The target was a DUF3168 domain-containing protein from Desulforhopalus singaporensis, possibly represented here by a single domain. The binding site lay across several of its strands and the adjoining loops. Binding was never measured: every structure and outcome described here is a computational prediction.

Target sequence: MKELLLAIESELKSKQSVVPEGNISIVPWESYLPSSSNTPAICIKDGPIDIVRLAGDTDEKTMHVLIAVWVQILDQPGSSVVGVDPDPGVLELAKLVCSILNDNMLSLSGMQDGYCIRERGSELMGAKTLTLQRKIVEFRYVWEVENNPT

Starting 91-residue minibinder: SPYRVIPSMRQAKRLLQAIGELVAREDEAFFAGMTDASRDAIKSLGQQFVAARGDEKRQDDVADEFAELMIGTKDEAAQHSVLRLLERLEQ

Modelled complex:
Amino acid sequence: MKELLLAIESELKSKQSVVPEGNISIVPWESYLPSSSNTPAICIKDGPIDIVRLAGDTDEKTMHVLIAVWVQILDQPGSSVVGVDPDPGVLELAKLVCSILNDNMLSLSGMQDGYCIRERGSELMGAKTLTLQRKIVEFRYVWEVENNPT
Amino acid sequence: SPYRVIPSMRQAKRLLQAIGELVAREDEAFFAGMTDASRDAIKSLGQQFVAARGDEKRQDDVADEFAELMIGTKDEAAQHSVLRLLERLEQ
């Protein structure tokens, strides 16, 4: 849902300074990185939505969101995973994302639950001339919304 | 172009296998709207990848070159066509 993705983006931009606001974006696919974006970066992608009709003219929406964190590979092996001070690795960025978003209702009316349900193993992305580490964290939101909005 | 497609090695190889098959059957729809430079480069890499079957090191080198092409390109038609193909392959 549009409102959820915009709320996540706003929260990540406002609640930390490790990843610059210009490097945080909503993307059409988790292997997309905006051309103007540098690392470290955070990319937000919509996932599946399951809808169950409840009594009282409300729907329960279970929405999945994928959040990709990206760092550039540095000279030392593993530094893109664990970091080299002051430069964060993808594990630190994933933890930061989870610390901001876990159990955060994002000030959305009807939001019931939201937390990280899965962390994927990090992956090498790109090519020899630009090699990036990417880690994806998956969030699940349970949102009760009016099924006849006006 | 506002976006870069950044594939993994695995994704690049899947893309190149599919592209090589499209080239072999003369399916031009995938290449529609690309610049001549992008179309020729992507076709060539697809053909090289399929021709290198059984040579893992050569296929790795071709896949790396394709990933470099996609990261560096400003051709939006090429980016969109590759993205849509990858979405189909990943389902």

The binder's N-terminal segment ran along target S31 to S35, held by backbone hydrogen bonds. Its third helix met the target's G126 to T129 loop, and its fourth lay against target W29 and Y32.

## Round 1: S8Y

The swap S8Y replaced a binder loop serine that rested on target M125. With this change, predicted binding got worse. The variant had no reliable pose, so any reason is tentative, but the ring may have been too bulky for the space. The starting sequence remained the working design.

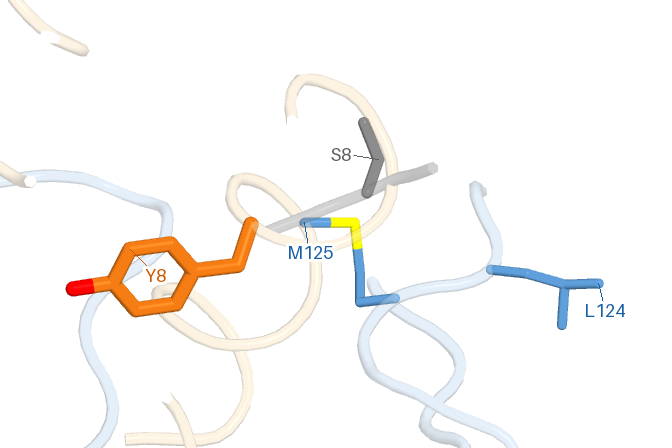
S8Y laid onto the earlier design's pose near target L124 and M125, with the old side chain gray, the new one orange and target residues blue. In every panel, a dashed line is a polar contact in that particular model; a bond that most other predictions lack is treated as absent in the text.

## Round 2: S1N

Binder S1, whose backbone hydrogen-bonded to target S35, became asparagine. The S1N variant was a worse predicted binder than the working design and was dropped. Its placement was uncertain, and the loss is unexplained, since asparagine offers the same backbone groups.

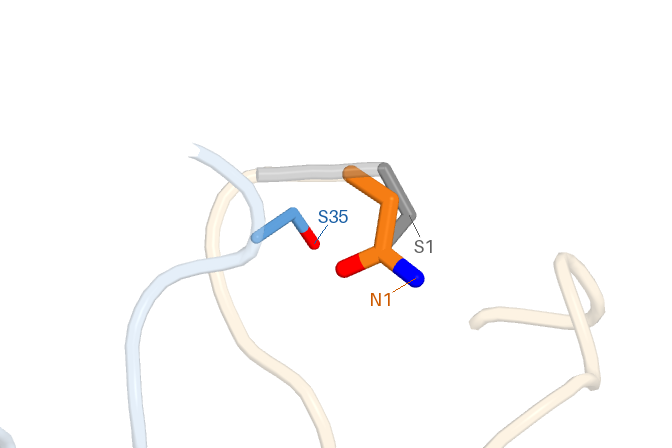
S1N beside target S35.

## Round 3: P2S

P2S changed the next binder residue, which shared a backbone hydrogen bond with target S35. It did essentially nothing to modelled binding and was not kept. Serine made the same bond, suggesting that the contact did not need proline's ring.

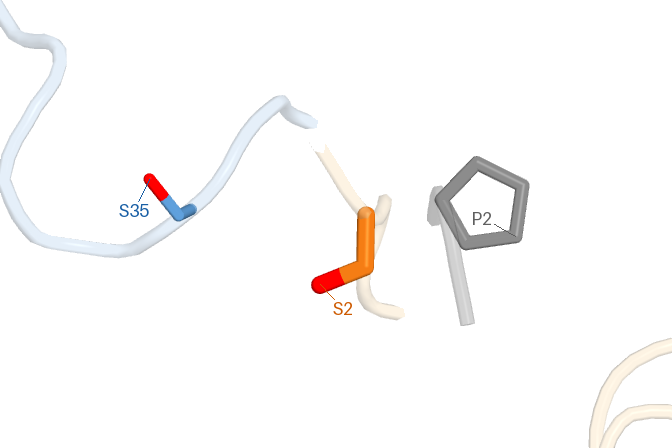
P2S beside target S35.

## Round 4: E68Y

In the binder's third helix, E68 lay against target A127 and T129. The computed binding of the E68Y variant was weaker than that of the working design. No dependable pose emerged. A rigid ring may have suited this loop less well than flexible glutamate, which stayed.

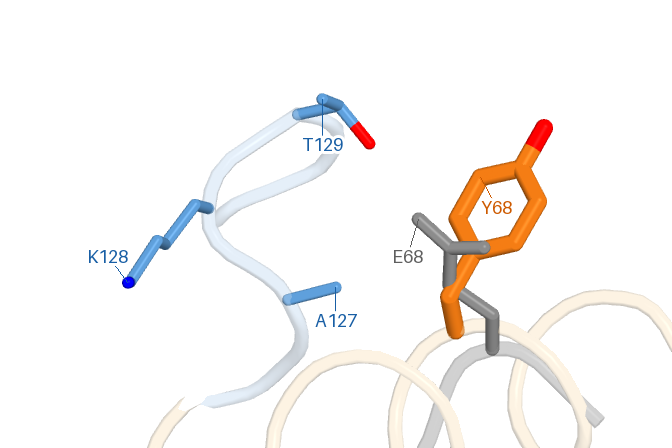
E68Y with target A127, K128 and T129.

## Round 5: P2D

P2D placed an acid where the binder's proline had bonded to the backbone of target S35. Applied to the working design, it was predicted to be binding-neutral. The pose was doubtful, however, so this was only weak further evidence of a tolerant position. Proline was retained.

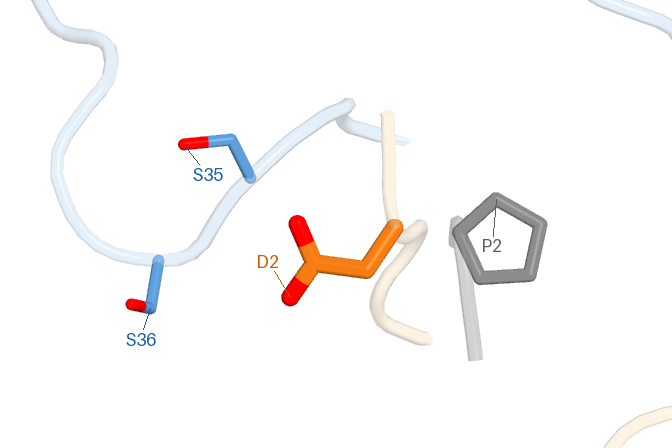
P2D near target S35 and S36.

## Round 6: I6F and A67N

This round combined I6F and A67N. Binder I6 shared a backbone hydrogen bond with target S31 and nestled against L33, W70, M125 and L132, while binder A67 only grazed target G126 and A127. Together, the swaps were expected to improve binding greatly, and the variant became the working design.

F6 kept isoleucine's contacts and also reached target G126 and L130. N67 settled against G126 and A127, hydrogen-bonding to the G126 backbone. Elsewhere, binder R10 formed a salt bridge with target E123, Y3 reached target P28, and I71 met target A127. The ring plausibly filled the hydrophobic patch more fully while the amide satisfied an exposed backbone group, but the credit could not be divided.

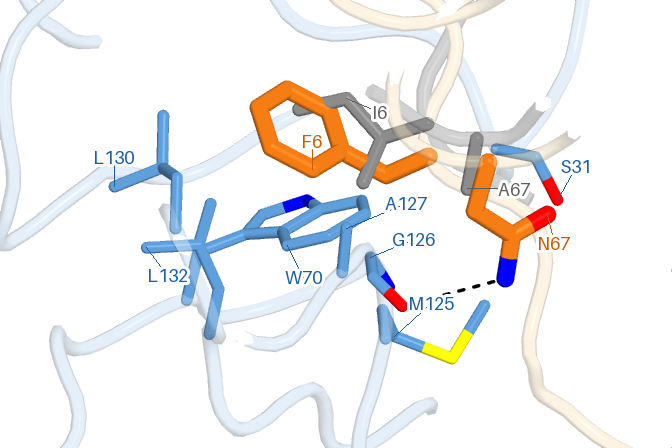
I6F and A67N with target S31, W70, M125, G126, A127, L130 and L132.

## Round 7: Y3K

On the binder's strand, Y3 covered target P28, Y32 and P34, and its backbone hydrogen-bonded to S35. When it came to Y3K, predicted binding fell sharply, and tyrosine stayed. The variant could not be placed with confidence. A slender, charged lysine was probably a poor substitute for a flat ring among those prolines and tyrosine.

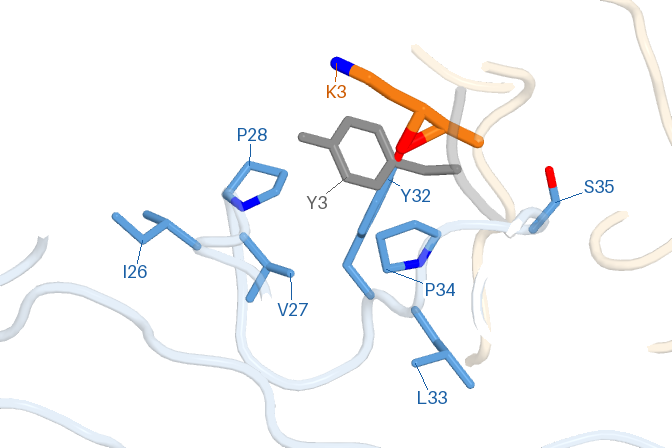
Y3K with target I26 to P28 and Y32 to S35.

## Round 8: D64L

Binder D64 touched target A127 and K128 and hydrogen-bonded to the K128 backbone. The D64L variant was a far worse binder in the model and was discarded. Its pose was unresolved, but leucine can neither make that side-chain bond nor complement a nearby lysine's charge, which may explain the loss.

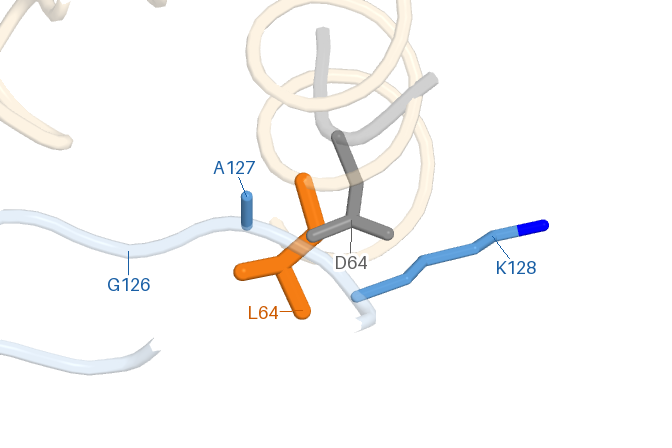
D64L with target G126, A127 and K128.

## Round 9: Y3F

Y3F removed only the hydroxyl from the binder ring lying on target P28, Y32 and P34. Its computed effect was to reduce binding, so tyrosine was kept. F3 held those contacts and added target V27, but its backbone bond to S35 disappeared. The milder loss than with lysine suggested that the ring mattered, although the contacts did not reveal what the hydroxyl contributed.

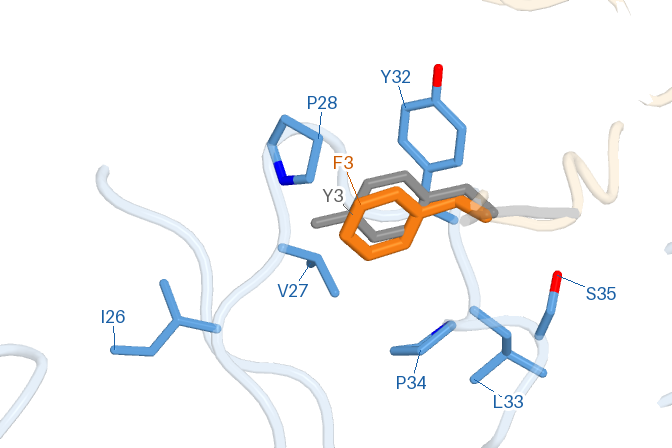
Y3F with target I26 to P28 and Y32 to S35.

## Round 10: R4L and H80I

R4L and H80I were made together. Binder R4 paired with the backbone of target L33, and its side chain hydrogen-bonded to the backbone of S37; binder H80 leaned on target W29. The variant's predicted binding was much weaker than that of the working design, and neither swap was kept. No trustworthy pose was found. Both replacements removed hydrogen-bonding side chains, and either could have been responsible.

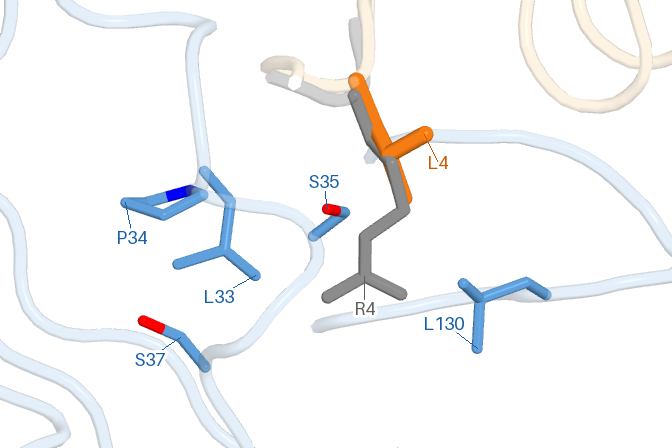
R4L with target L33, P34, S35, S37 and L130.

## Round 11: H80W and L83F

H80W and L83F enlarged residues in the binder's fourth helix, where H80 touched target W29 and L83 touched both W29 and Y32. In the model, the pair disfavored binding and was set aside. W80 merely brushed Y32 and F83 met only W29, although the backbone of binder Q79 gained a hydrogen bond to Y32. The larger rings apparently fitted less well, but neither could be blamed alone.

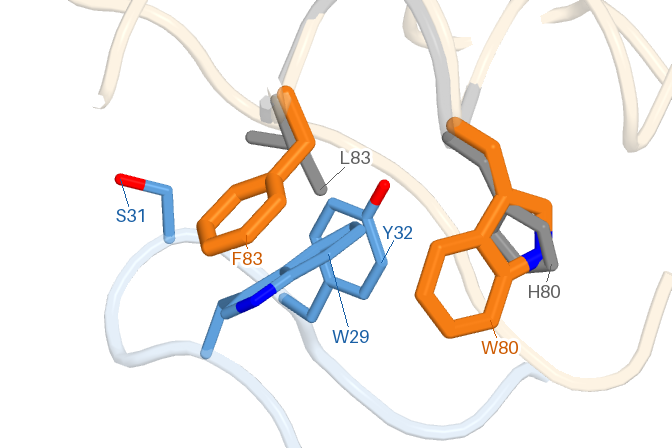
H80W and L83F with target W29, S31 and Y32.

## Round 12: L83N

L83N put a small amide in place of the binder leucine that lay against target W29 and Y32. This swap was expected to strengthen binding greatly, and it joined the working design.

N83 still touched both rings. Binder H80 left W29 and hydrogen-bonded to Y32 through both backbone and side chain, while the Q79 backbone also bonded to Y32. The polar residue may have let the helix settle into a better hydrogen-bonding position. Tyrosine and tryptophan carry polar groups, so an aromatic surface need not call for a greasy partner.

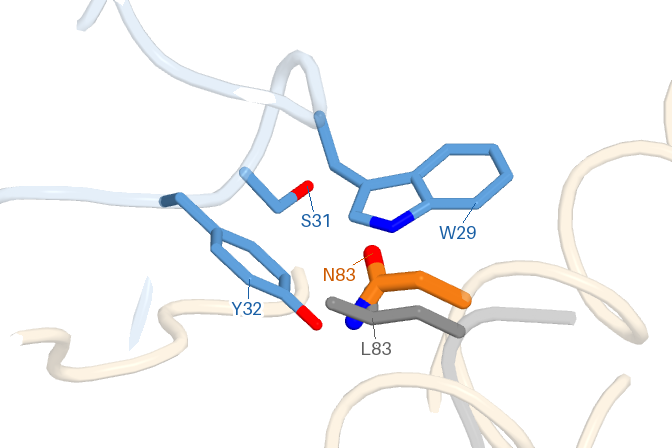
L83N with target W29, S31 and Y32.

## Round 13: F6L

F6L shrank the binder side chain seated among target L33, W70, M125, G126, L130 and L132. With this swap, modelled binding got much worse, and phenylalanine stayed.

L6 kept the backbone bond to target S31 but no longer reached M125 or L132. Binder D64 lost its bond to target K128 and its contact with A127, and H80 lost its side-chain bond to Y32. New bonds from binder E68 to the target's K128 and T129 backbones did not compensate. Leucine probably underfilled the patch, consistent with the earlier move away from isoleucine having helped.

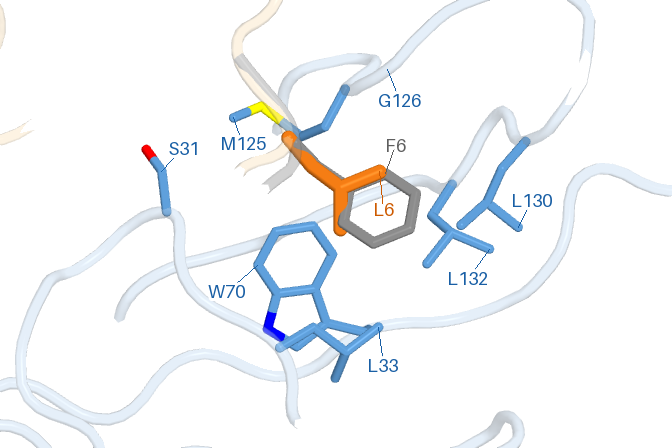
F6L with target S31, L33, W70, M125, G126, L130 and L132.

## Round 14: R4Q and V5A

R4Q and V5A altered the binder's strand, where R4 engaged target L33, S35 and S37, and V5 rested on target Y32. The variant was predicted to be a far poorer binder than the working design and was rejected. Its position on the target was uncertain. Glutamine may have fallen short of S37, or alanine may have offered less packing and strand propensity; the effects were not separated.

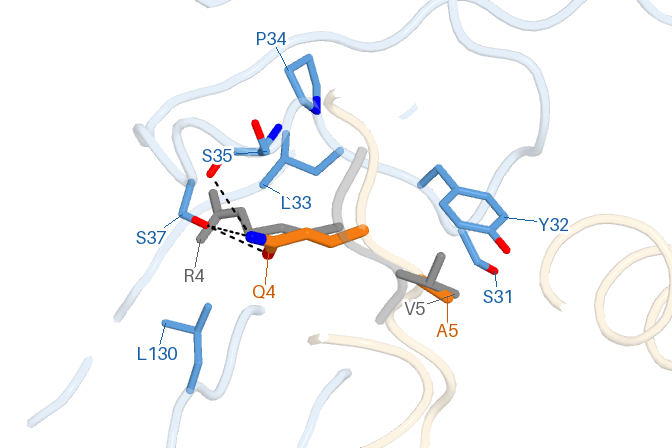
R4Q and V5A with target S31 to S35, S37 and L130.

## Round 15: Q11D

Q11D changed a residue in the binder's first helix that only skimmed target S31 and M125. It made essentially no difference to computed binding and was not adopted. D11 had no persistent target contact, as might be expected at the rim of the site. Elsewhere, binder N83 gained a hydrogen bond to target S31, and R4 stopped resting on S35.

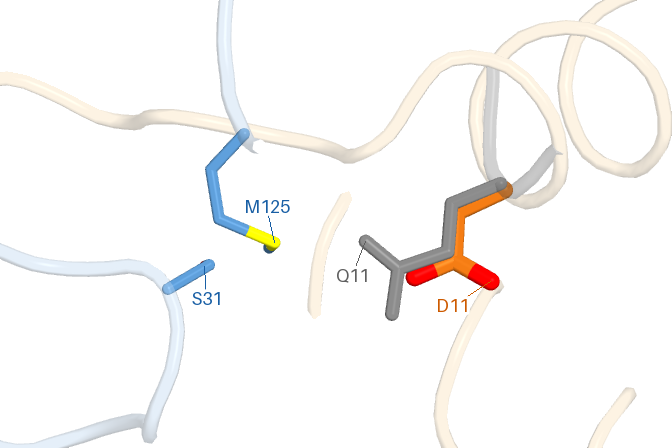
Q11D near target S31 and M125.

## Round 16: P7L

Binder P7, in the loop after the strand, shared a backbone hydrogen bond with target G126. The P7L variant's predicted binding was stronger than that of the working design, and the swap was kept.

L7 made the same bond and no new contact. Binder H80 gained a hydrogen bond to target W29, and N83 one to S31. Meanwhile, F6 lost contact with target G126, and the bonds from E68 to target T129 and from Q79 to target Y32 disappeared. Removing proline's constraint may have let the binder reseat, though these exchanges did not clearly explain the gain.

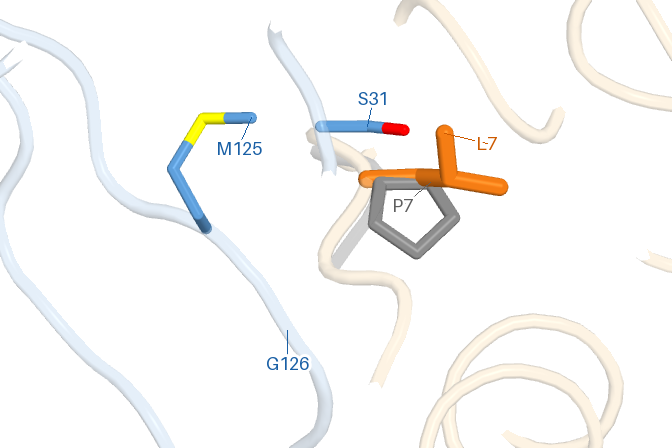
P7L with target S31, M125 and G126.

## What the target wanted

The best design carried I6F, P7L, A67N and L83N. It had a confidently modelled interface and was predicted to bind far better than the start.

Final sequence: SPYRVFLSMRQAKRLLQAIGELVAREDEAFFAGMTDASRDAIKSLGQQFVAARGDEKRQDDVADEFNELMIGTKDEAAQHSVNRLLERLEQ

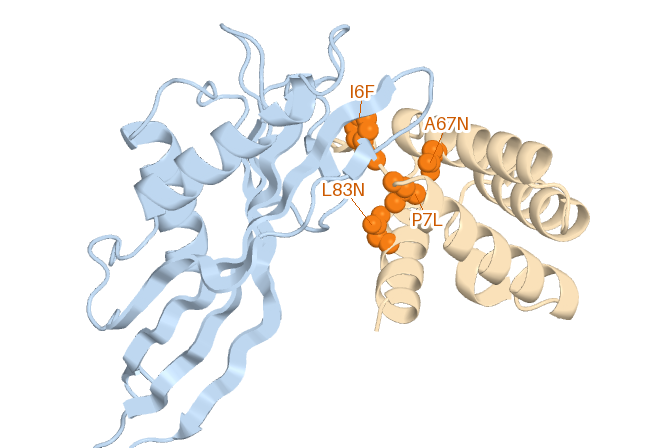
The final complex, with the target pale blue, the binder pale orange and side chains that differ from the start as orange spheres.

The predictions favored a binder strand and flanking loops whose backbone bonded to target S31, L33, S35 and G126. Along this segment, they preferred phenylalanine at binder position 6 to fill the hydrophobic patch around target W70, tyrosine at 3 over target P28, Y32 and P34, and leucine over proline at 7. R4 and V5 seemed worth keeping, though they were changed only in paired swaps.

On the helices, the predictions favored compact polar residues: D64 bonding to the target's K128 backbone, N83 beside target W29 and S31, and possibly N67 at target G126, which was never tested alone. Binder positions 2 and 11 appeared tolerant. The predictions argued against asparagine at 1, lysine or phenylalanine at 3, leucine at 6 or 64, tyrosine at 8 or 68, and larger rings at 80 and 83 together.